The target is a glutamine amidotransferase domain-containing protein from Archaea.

Target sequence: MKNPIVLLIDMCKEDLHSLEFVRPIEEILIKEGRKYFVKKCSEIDDASLKKCSCVIISGTSLMDEDYLNYKDRFLFLKNFKKPVLGICAGMQIIAMIFSGKLAKSQEIGPQRIFFKRKFLGLEGDINVYSLHNYSVKNIKSFEVFAESEKSIQAFKHRDREIYGVMFHPESRNKKLIANFLK

Starting minibinder, 71 residues: GKGEDAIEKFLKLLKKDPLAAAAQQQDFAEEIFRAIKADNGGEGSPDEDERLYRRIRQEVITAADEAKANQ

Predicted complex (target, then binder):
């Protein structure tokens, strides 16, 4: 309909950390020729949600849990009909909004995970980069596409275009983000 | 200088407790960046600062990954 505009939600408490978790996503958006704007998770508002065609929710540094203070800013997800991709902290928030819970599960660094079926262009054995202290559980609204030994690594909402990954595709597996934008 | 002290602090923890160092890798990268900036009197354009920080972050990540792999 109109020129699609991506809302990129920055989950980082520290602006310096946005250079690691948000800037690489901006670089992908620019490469894909997509217009976008950035909002901190504390600053999500109805005007931004109405304006955008889809949403990407960033991850953040391992020691940063500030995003958990802004869960209520994500209540819009319950009735949001546009595509959403949540990365790490973003996946955790998505899960919680749909009645899921966090469970302690730390994974740091490179690992290999298996995608049972094609998920945003990924399939089979995929090398990913993990940086998280939590997994998600009680996610009955979602189909699971990949797991590590310790955590759910990828899911999709059964009825909506809402995707979550616990690994960090903005650093490794950038095609996942590009495919989400298609 | 302060940059060298910050690097030594990270490397000391990395040797002692690789998982704890890896858990704090962004915090150490920030500490090292700020210490180097202080040693240089705060000089640098925004673009130079972004390149410096990303370089430090990558080196910290690489060191943490290698330390973990060697356990």

Every structure here, and every verdict on whether a change helps, hurts or preserves binding, is computed rather than measured.

The first variant pairs Phe33His with Lys68Glu, which is predicted to render the binder less potent than the starting design. Originally, binder Phe33 rests against target Leu16, and binder Lys68 hydrogen-bonds to the backbone of target Ile108. The variant has no reliable pose, but histidine is a more polar partner for leucine, and glutamate cannot donate that hydrogen bond. Either could matter.

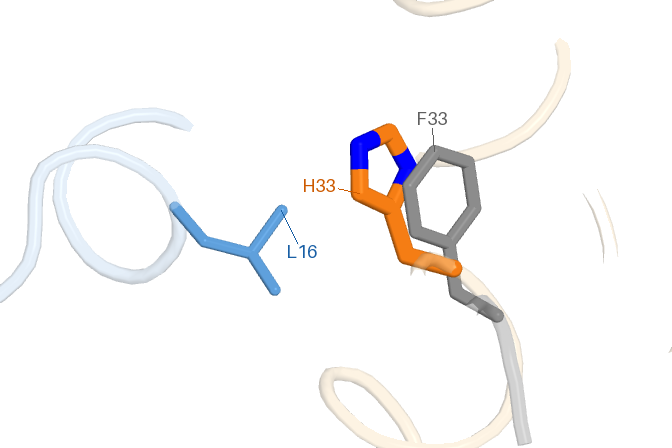
Phe33His beside target Leu16, with the old side chain in gray, the new one in orange and the target in blue. Only one of the repeated predictions is pictured each time, with dashes for its possible hydrogen bonds; the text goes by what most predictions agree on, which may be fewer bonds.

Gln25Phe with Asp65Met, also made on the starting design, is computed to be unfavorable for binding. Binder Gln25 hydrogen-bonds to target Tyr129, while binder Asp65 touches target Pro110 and forms a salt bridge with target Arg172. The new contacts are uncertain, though neither hydrophobic replacement could keep those polar bonds.

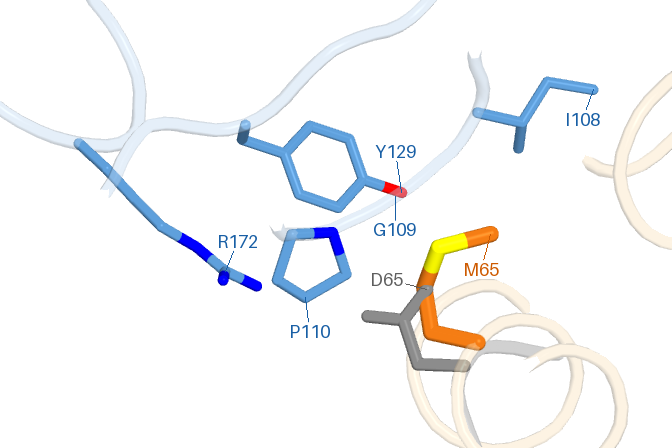
Asp65Met overlaid on the earlier pose, near target Pro110, Tyr129 and Arg172.

With Ala23Thr and Ile61Arg in place, the design is expected to bind far better, and it becomes the current lead. On the binder's second helix, Ala23 only grazes the target, whereas threonine hydrogen-bonds to target Gln106. On the third helix, arginine keeps isoleucine's contact with target Tyr129 and adds a salt bridge to target Glu20 and a hydrogen bond to target Ser171. Its long stem and charged tip seem well suited to this mixed patch.

Nearby, binder Asp65 replaces Gln25 as the hydrogen-bond partner of target Tyr129, and binder Lys68 trades its backbone bond for packing against target Ile108. This variant alone cannot divide the credit between the substitutions.

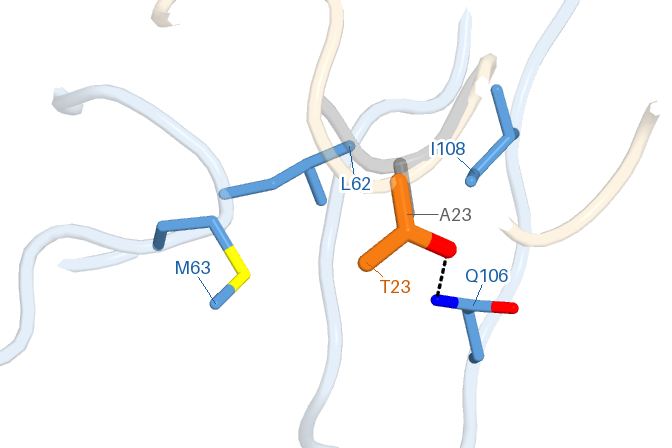
Ala23Thr among target Leu62, Met63, Gln106 and Ile108.

According to the prediction, Phe33Ile and Tyr53Ser would make binding much weaker than the current lead's. Both binder rings lie against target Leu16, and Tyr53 also covers target Leu19. No dependable pose emerges for the variant, but shrinking both side chains probably leaves this hydrophobic patch poorly covered.

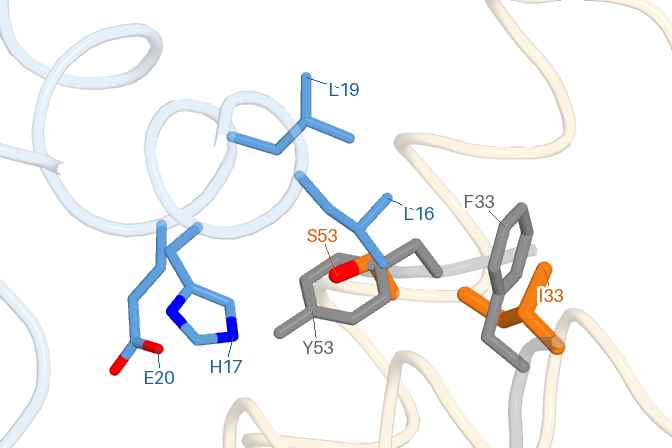
Tyr53Ser and Phe33Ile overlaid on the earlier pose, with target Leu16, His17, Leu19 and Glu20.

The binder bearing Thr23Ala is modelled as sticking less well than the current lead. Going back to alanine removes the hydrogen bond to target Gln106 and leaves only glancing contacts. Because binder Arg61 stays put, this variant shows that the threonine makes its own contribution.

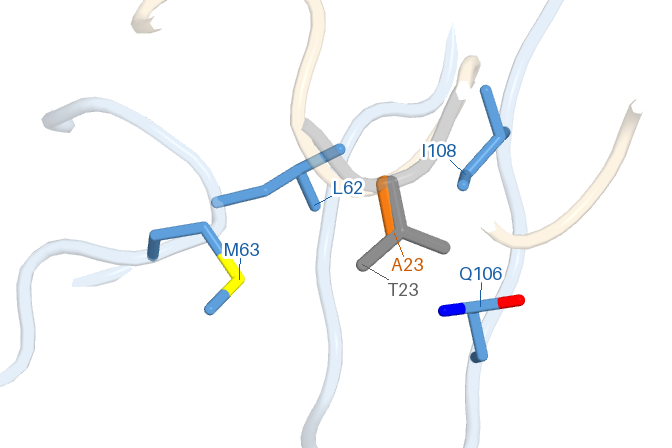
Thr23Ala with target Leu62, Met63, Gln106 and Ile108.

Predicted affinity after Arg57Gly is roughly maintained, and the current lead stays as it is. Binder Arg57, on the third helix, lies against target Glu20 and forms a salt bridge with it. Glycine makes no lasting contact, although binder Arg54 now reaches target Leu19. The bridge appears dispensable, perhaps because binder Arg61 already pairs with the same glutamate.

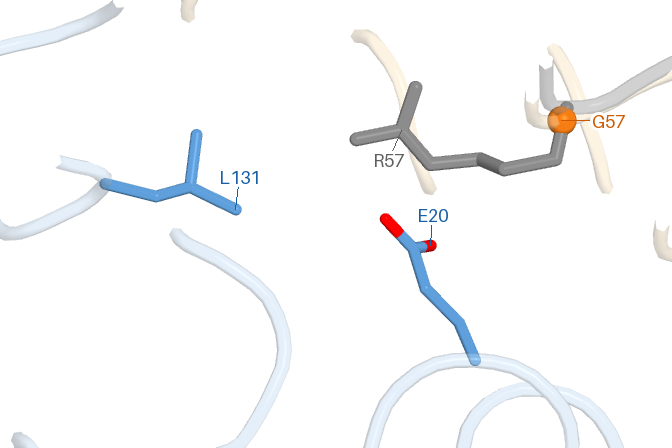
Arg57Gly near target Glu20 and Leu131.

Together, Thr23Val and Arg54Ile lower the binder's predicted potency. Valine has threonine's shape without its hydroxyl, so it touches target Leu62 but gives up the bond to target Gln106. Isoleucine loses binder Arg54's salt bridge to target Glu27 and finds no steady partner. Binder Gln26 also loses its hydrogen bonds to target Glu20 and the Leu62 backbone, so the cost may be spread over several polar contacts.

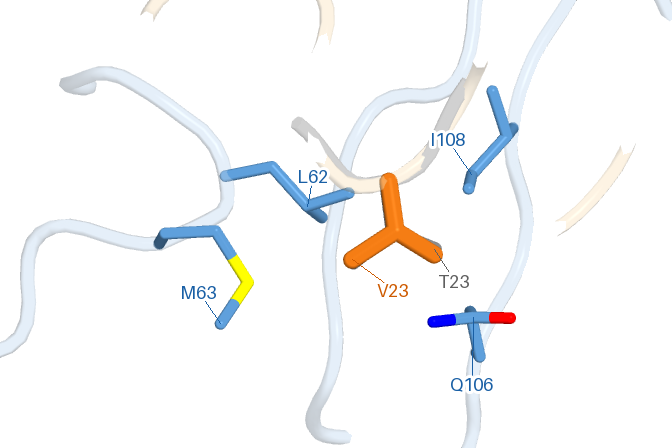
Thr23Val beside target Leu62, Met63, Gln106 and Ile108.

Combining Gln24Trp with Arg61Ile is unfavorable for modelled binding. Tryptophan at binder position 24 meets target Met63, just as glutamine does. Isoleucine at 61 keeps the contact with target Tyr129 but cannot bond to target Glu20 or Ser171. That loss is the likelier explanation, though the tryptophan's effect is not separated out.

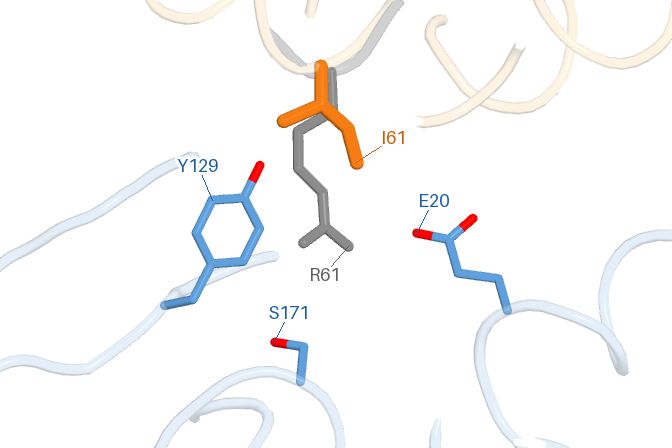
Arg61Ile with target Glu20, Tyr129 and Ser171.

With Glu50Trp and Arg54Val, the design is expected to bind far worse. In the current lead, these third-helix residues form complementary charge pairs: binder Glu50 with target Arg23, and binder Arg54 with target Glu27. Tryptophan still lies against target Leu19 and Arg23, but valine has no stable contact, and both salt bridges disappear. Each original residue also sits near a like charge, yet relieving that repulsion apparently does not compensate.

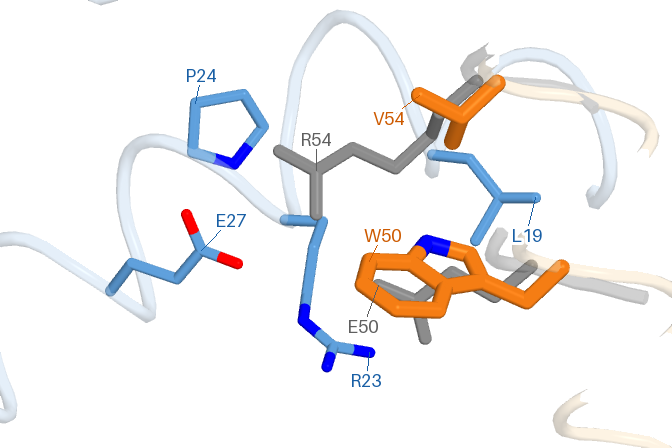
Glu50Trp and Arg54Val facing target Leu19, Arg23, Pro24 and Glu27.

On this prediction, Phe33Trp plus Arg61Pro would make binding much weaker. The variant cannot be placed on the target with confidence, so any explanation rests on chemistry. Proline would forfeit arginine's bonds to target Glu20 and Ser171 and may distort the binder's third helix, while tryptophan may fit awkwardly against target Leu16.

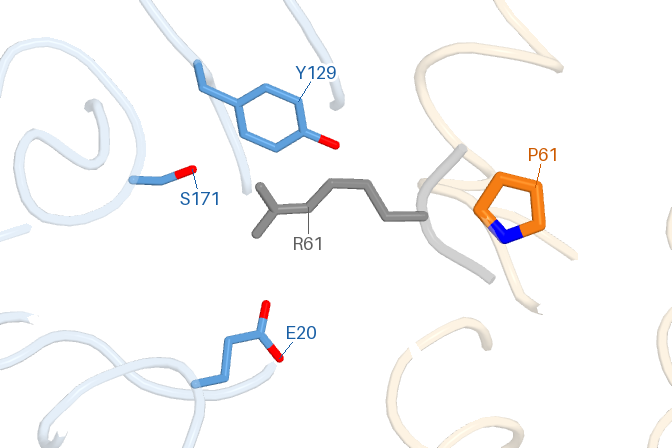
Arg61Pro overlaid on the earlier pose, near target Glu20, Tyr129 and Ser171.

A binder carrying Thr23Tyr and Asp27Ser is predicted to stick far less well than the current lead. Tyrosine settles against target Met63 instead of bonding to target Gln106, while serine only brushes the same methionine, which binder Asp27 had packed against. Binder Ala22 also loses its contact with target Ile108, suggesting that this stretch of the second helix sits less snugly.

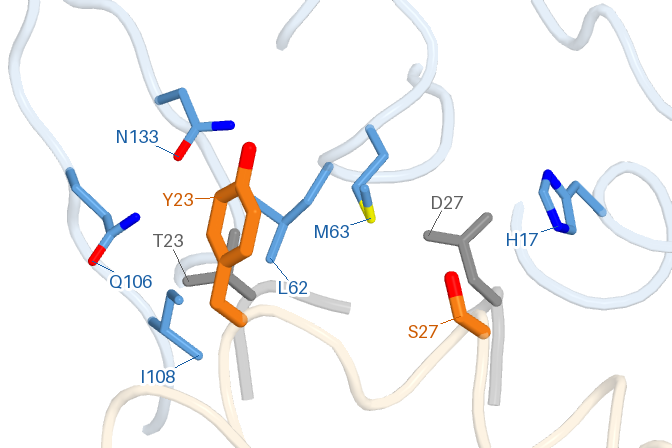
Thr23Tyr and Asp27Ser among target residues including Met63, Gln106 and Ile108.

Computed affinity following Arg61Asn alone drops sharply relative to the current lead. There is no trustworthy pose to inspect, but asparagine is uncharged and probably too short to lie along target Tyr129 while reaching target Glu20 and Ser171. Polarity by itself does not seem to be enough here.

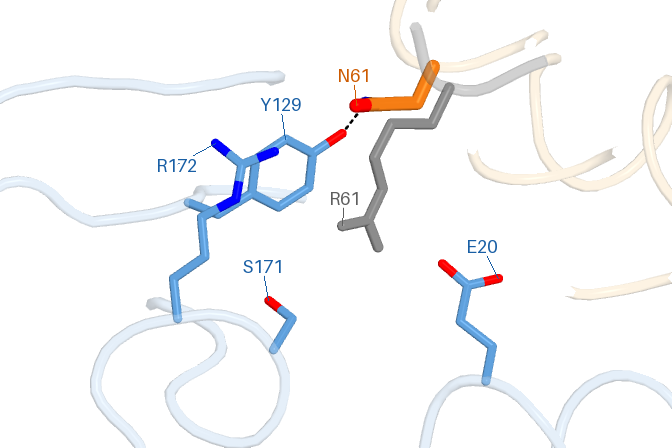
Arg61Asn with target Glu20, Tyr129, Ser171 and Arg172.

Lys68Leu renders the binder more potent in the prediction, and this variant becomes the current lead. Near the end of the third helix, both side chains rest on target Ile108, so the contacts alone do not explain the gain. Leucine may simply be the better neighbor for isoleucine, offering a hydrophobic surface with no charge to keep hydrated.

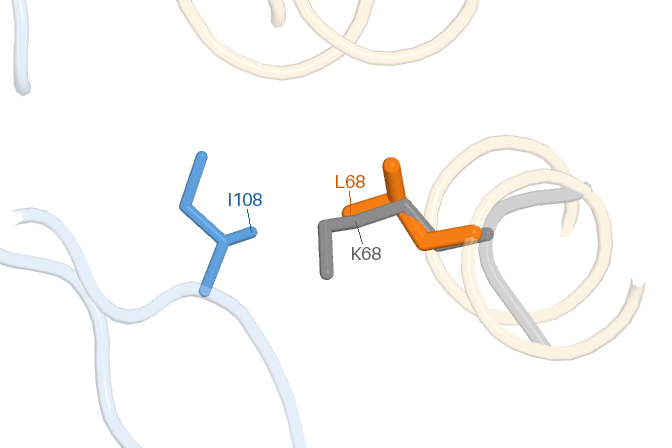
Lys68Leu beside target Ile108.

Glu30Val with Arg57Ala is predicted to be favorable for binding, and both substitutions join the current lead. Binder Glu30 hydrogen-bonds to target His17 but sits close to the like charge of target Glu14. Valine drops the bond and the charge, and nestles against target Glu14, Leu16 and His17. Alanine at 57 gives up the salt bridge to target Glu20, while binder Gln26 exchanges its hydrogen bond to that glutamate for a backbone one with target His17. Since losing Arg57 made little difference earlier, valine is the likelier source of the gain, although it is not tested alone.

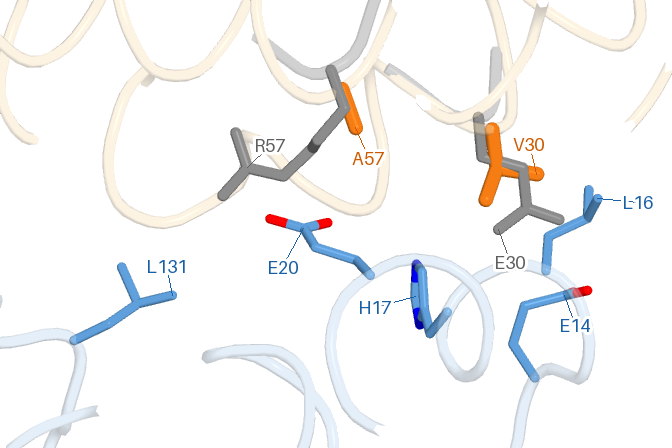
Glu30Val and Arg57Ala with target Glu14, Leu16, His17, Glu20 and Leu131.

With Ala57Gln and Arg61Trp in place, the design is expected to bind worse than the current lead. Glutamine gains a hydrogen bond to target Glu20, and tryptophan both touches and hydrogen-bonds to target Tyr129. Arginine's salt bridge to target Glu20 and its bond to target Ser171 are gone, however, and the new neutral contacts apparently fail to replace them.

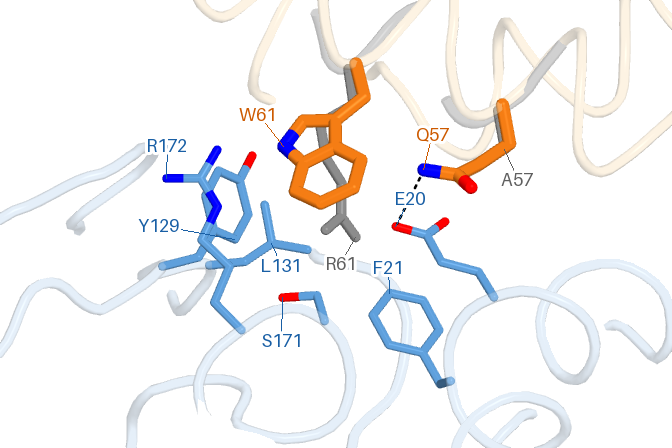
Arg61Trp and Ala57Gln near target residues including Glu20, Tyr129 and Ser171.

The best design overall carries Ala23Thr, Glu30Val, Arg57Ala, Ile61Arg and Lys68Leu. It is predicted to bind far better than the starting design, and its interface is modelled with confidence.

Final sequence: GKGEDAIEKFLKLLKKDPLAAATQQQDFAVEIFRAIKADNGGEGSPDEDERLYRRIAQEVRTAADEALANQ

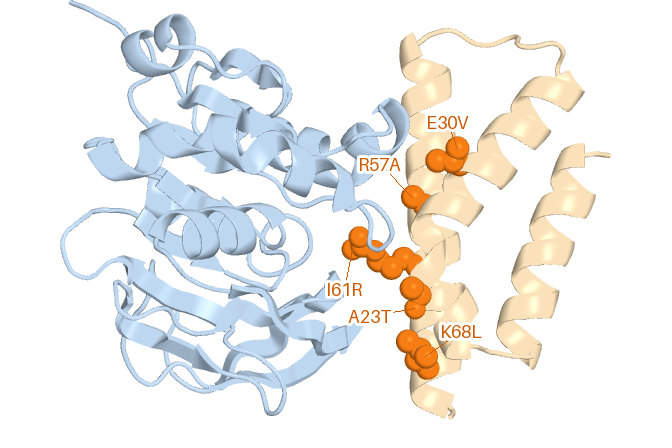
The whole final complex, with the target in pale blue, the binder in pale orange and side chains that differ from the start as orange spheres.

For this target, the predictions favor two binder helices that combine well-placed polar groups with hydrophobic cover. The clearest polar preferences are arginine at binder position 61, spanning target Glu20, Tyr129 and Ser171, and threonine at 23, offering a hydroxyl to target Gln106. Leucine is preferred to lysine at 68, against target Ile108, and an uncharged valine appears to suit position 30, beside target Glu14. Position 57 can be small.

On the less direct evidence of paired substitutions, the predictions also favor keeping binder Phe33 and Tyr53 over the target's Leu16 and Leu19 patch, and binder Glu50 and Arg54 opposite target Arg23 and Glu27. Binder Ala22, Gln26, Asp27, Arg34 and Asp65 complete the modelled interface, though none is tested individually. The changes to avoid are replacing Arg61 or Thr23, shrinking both aromatic residues, swapping the charges at 50 and 54 for hydrophobic side chains and, probably, placing an acidic group next to target Glu14.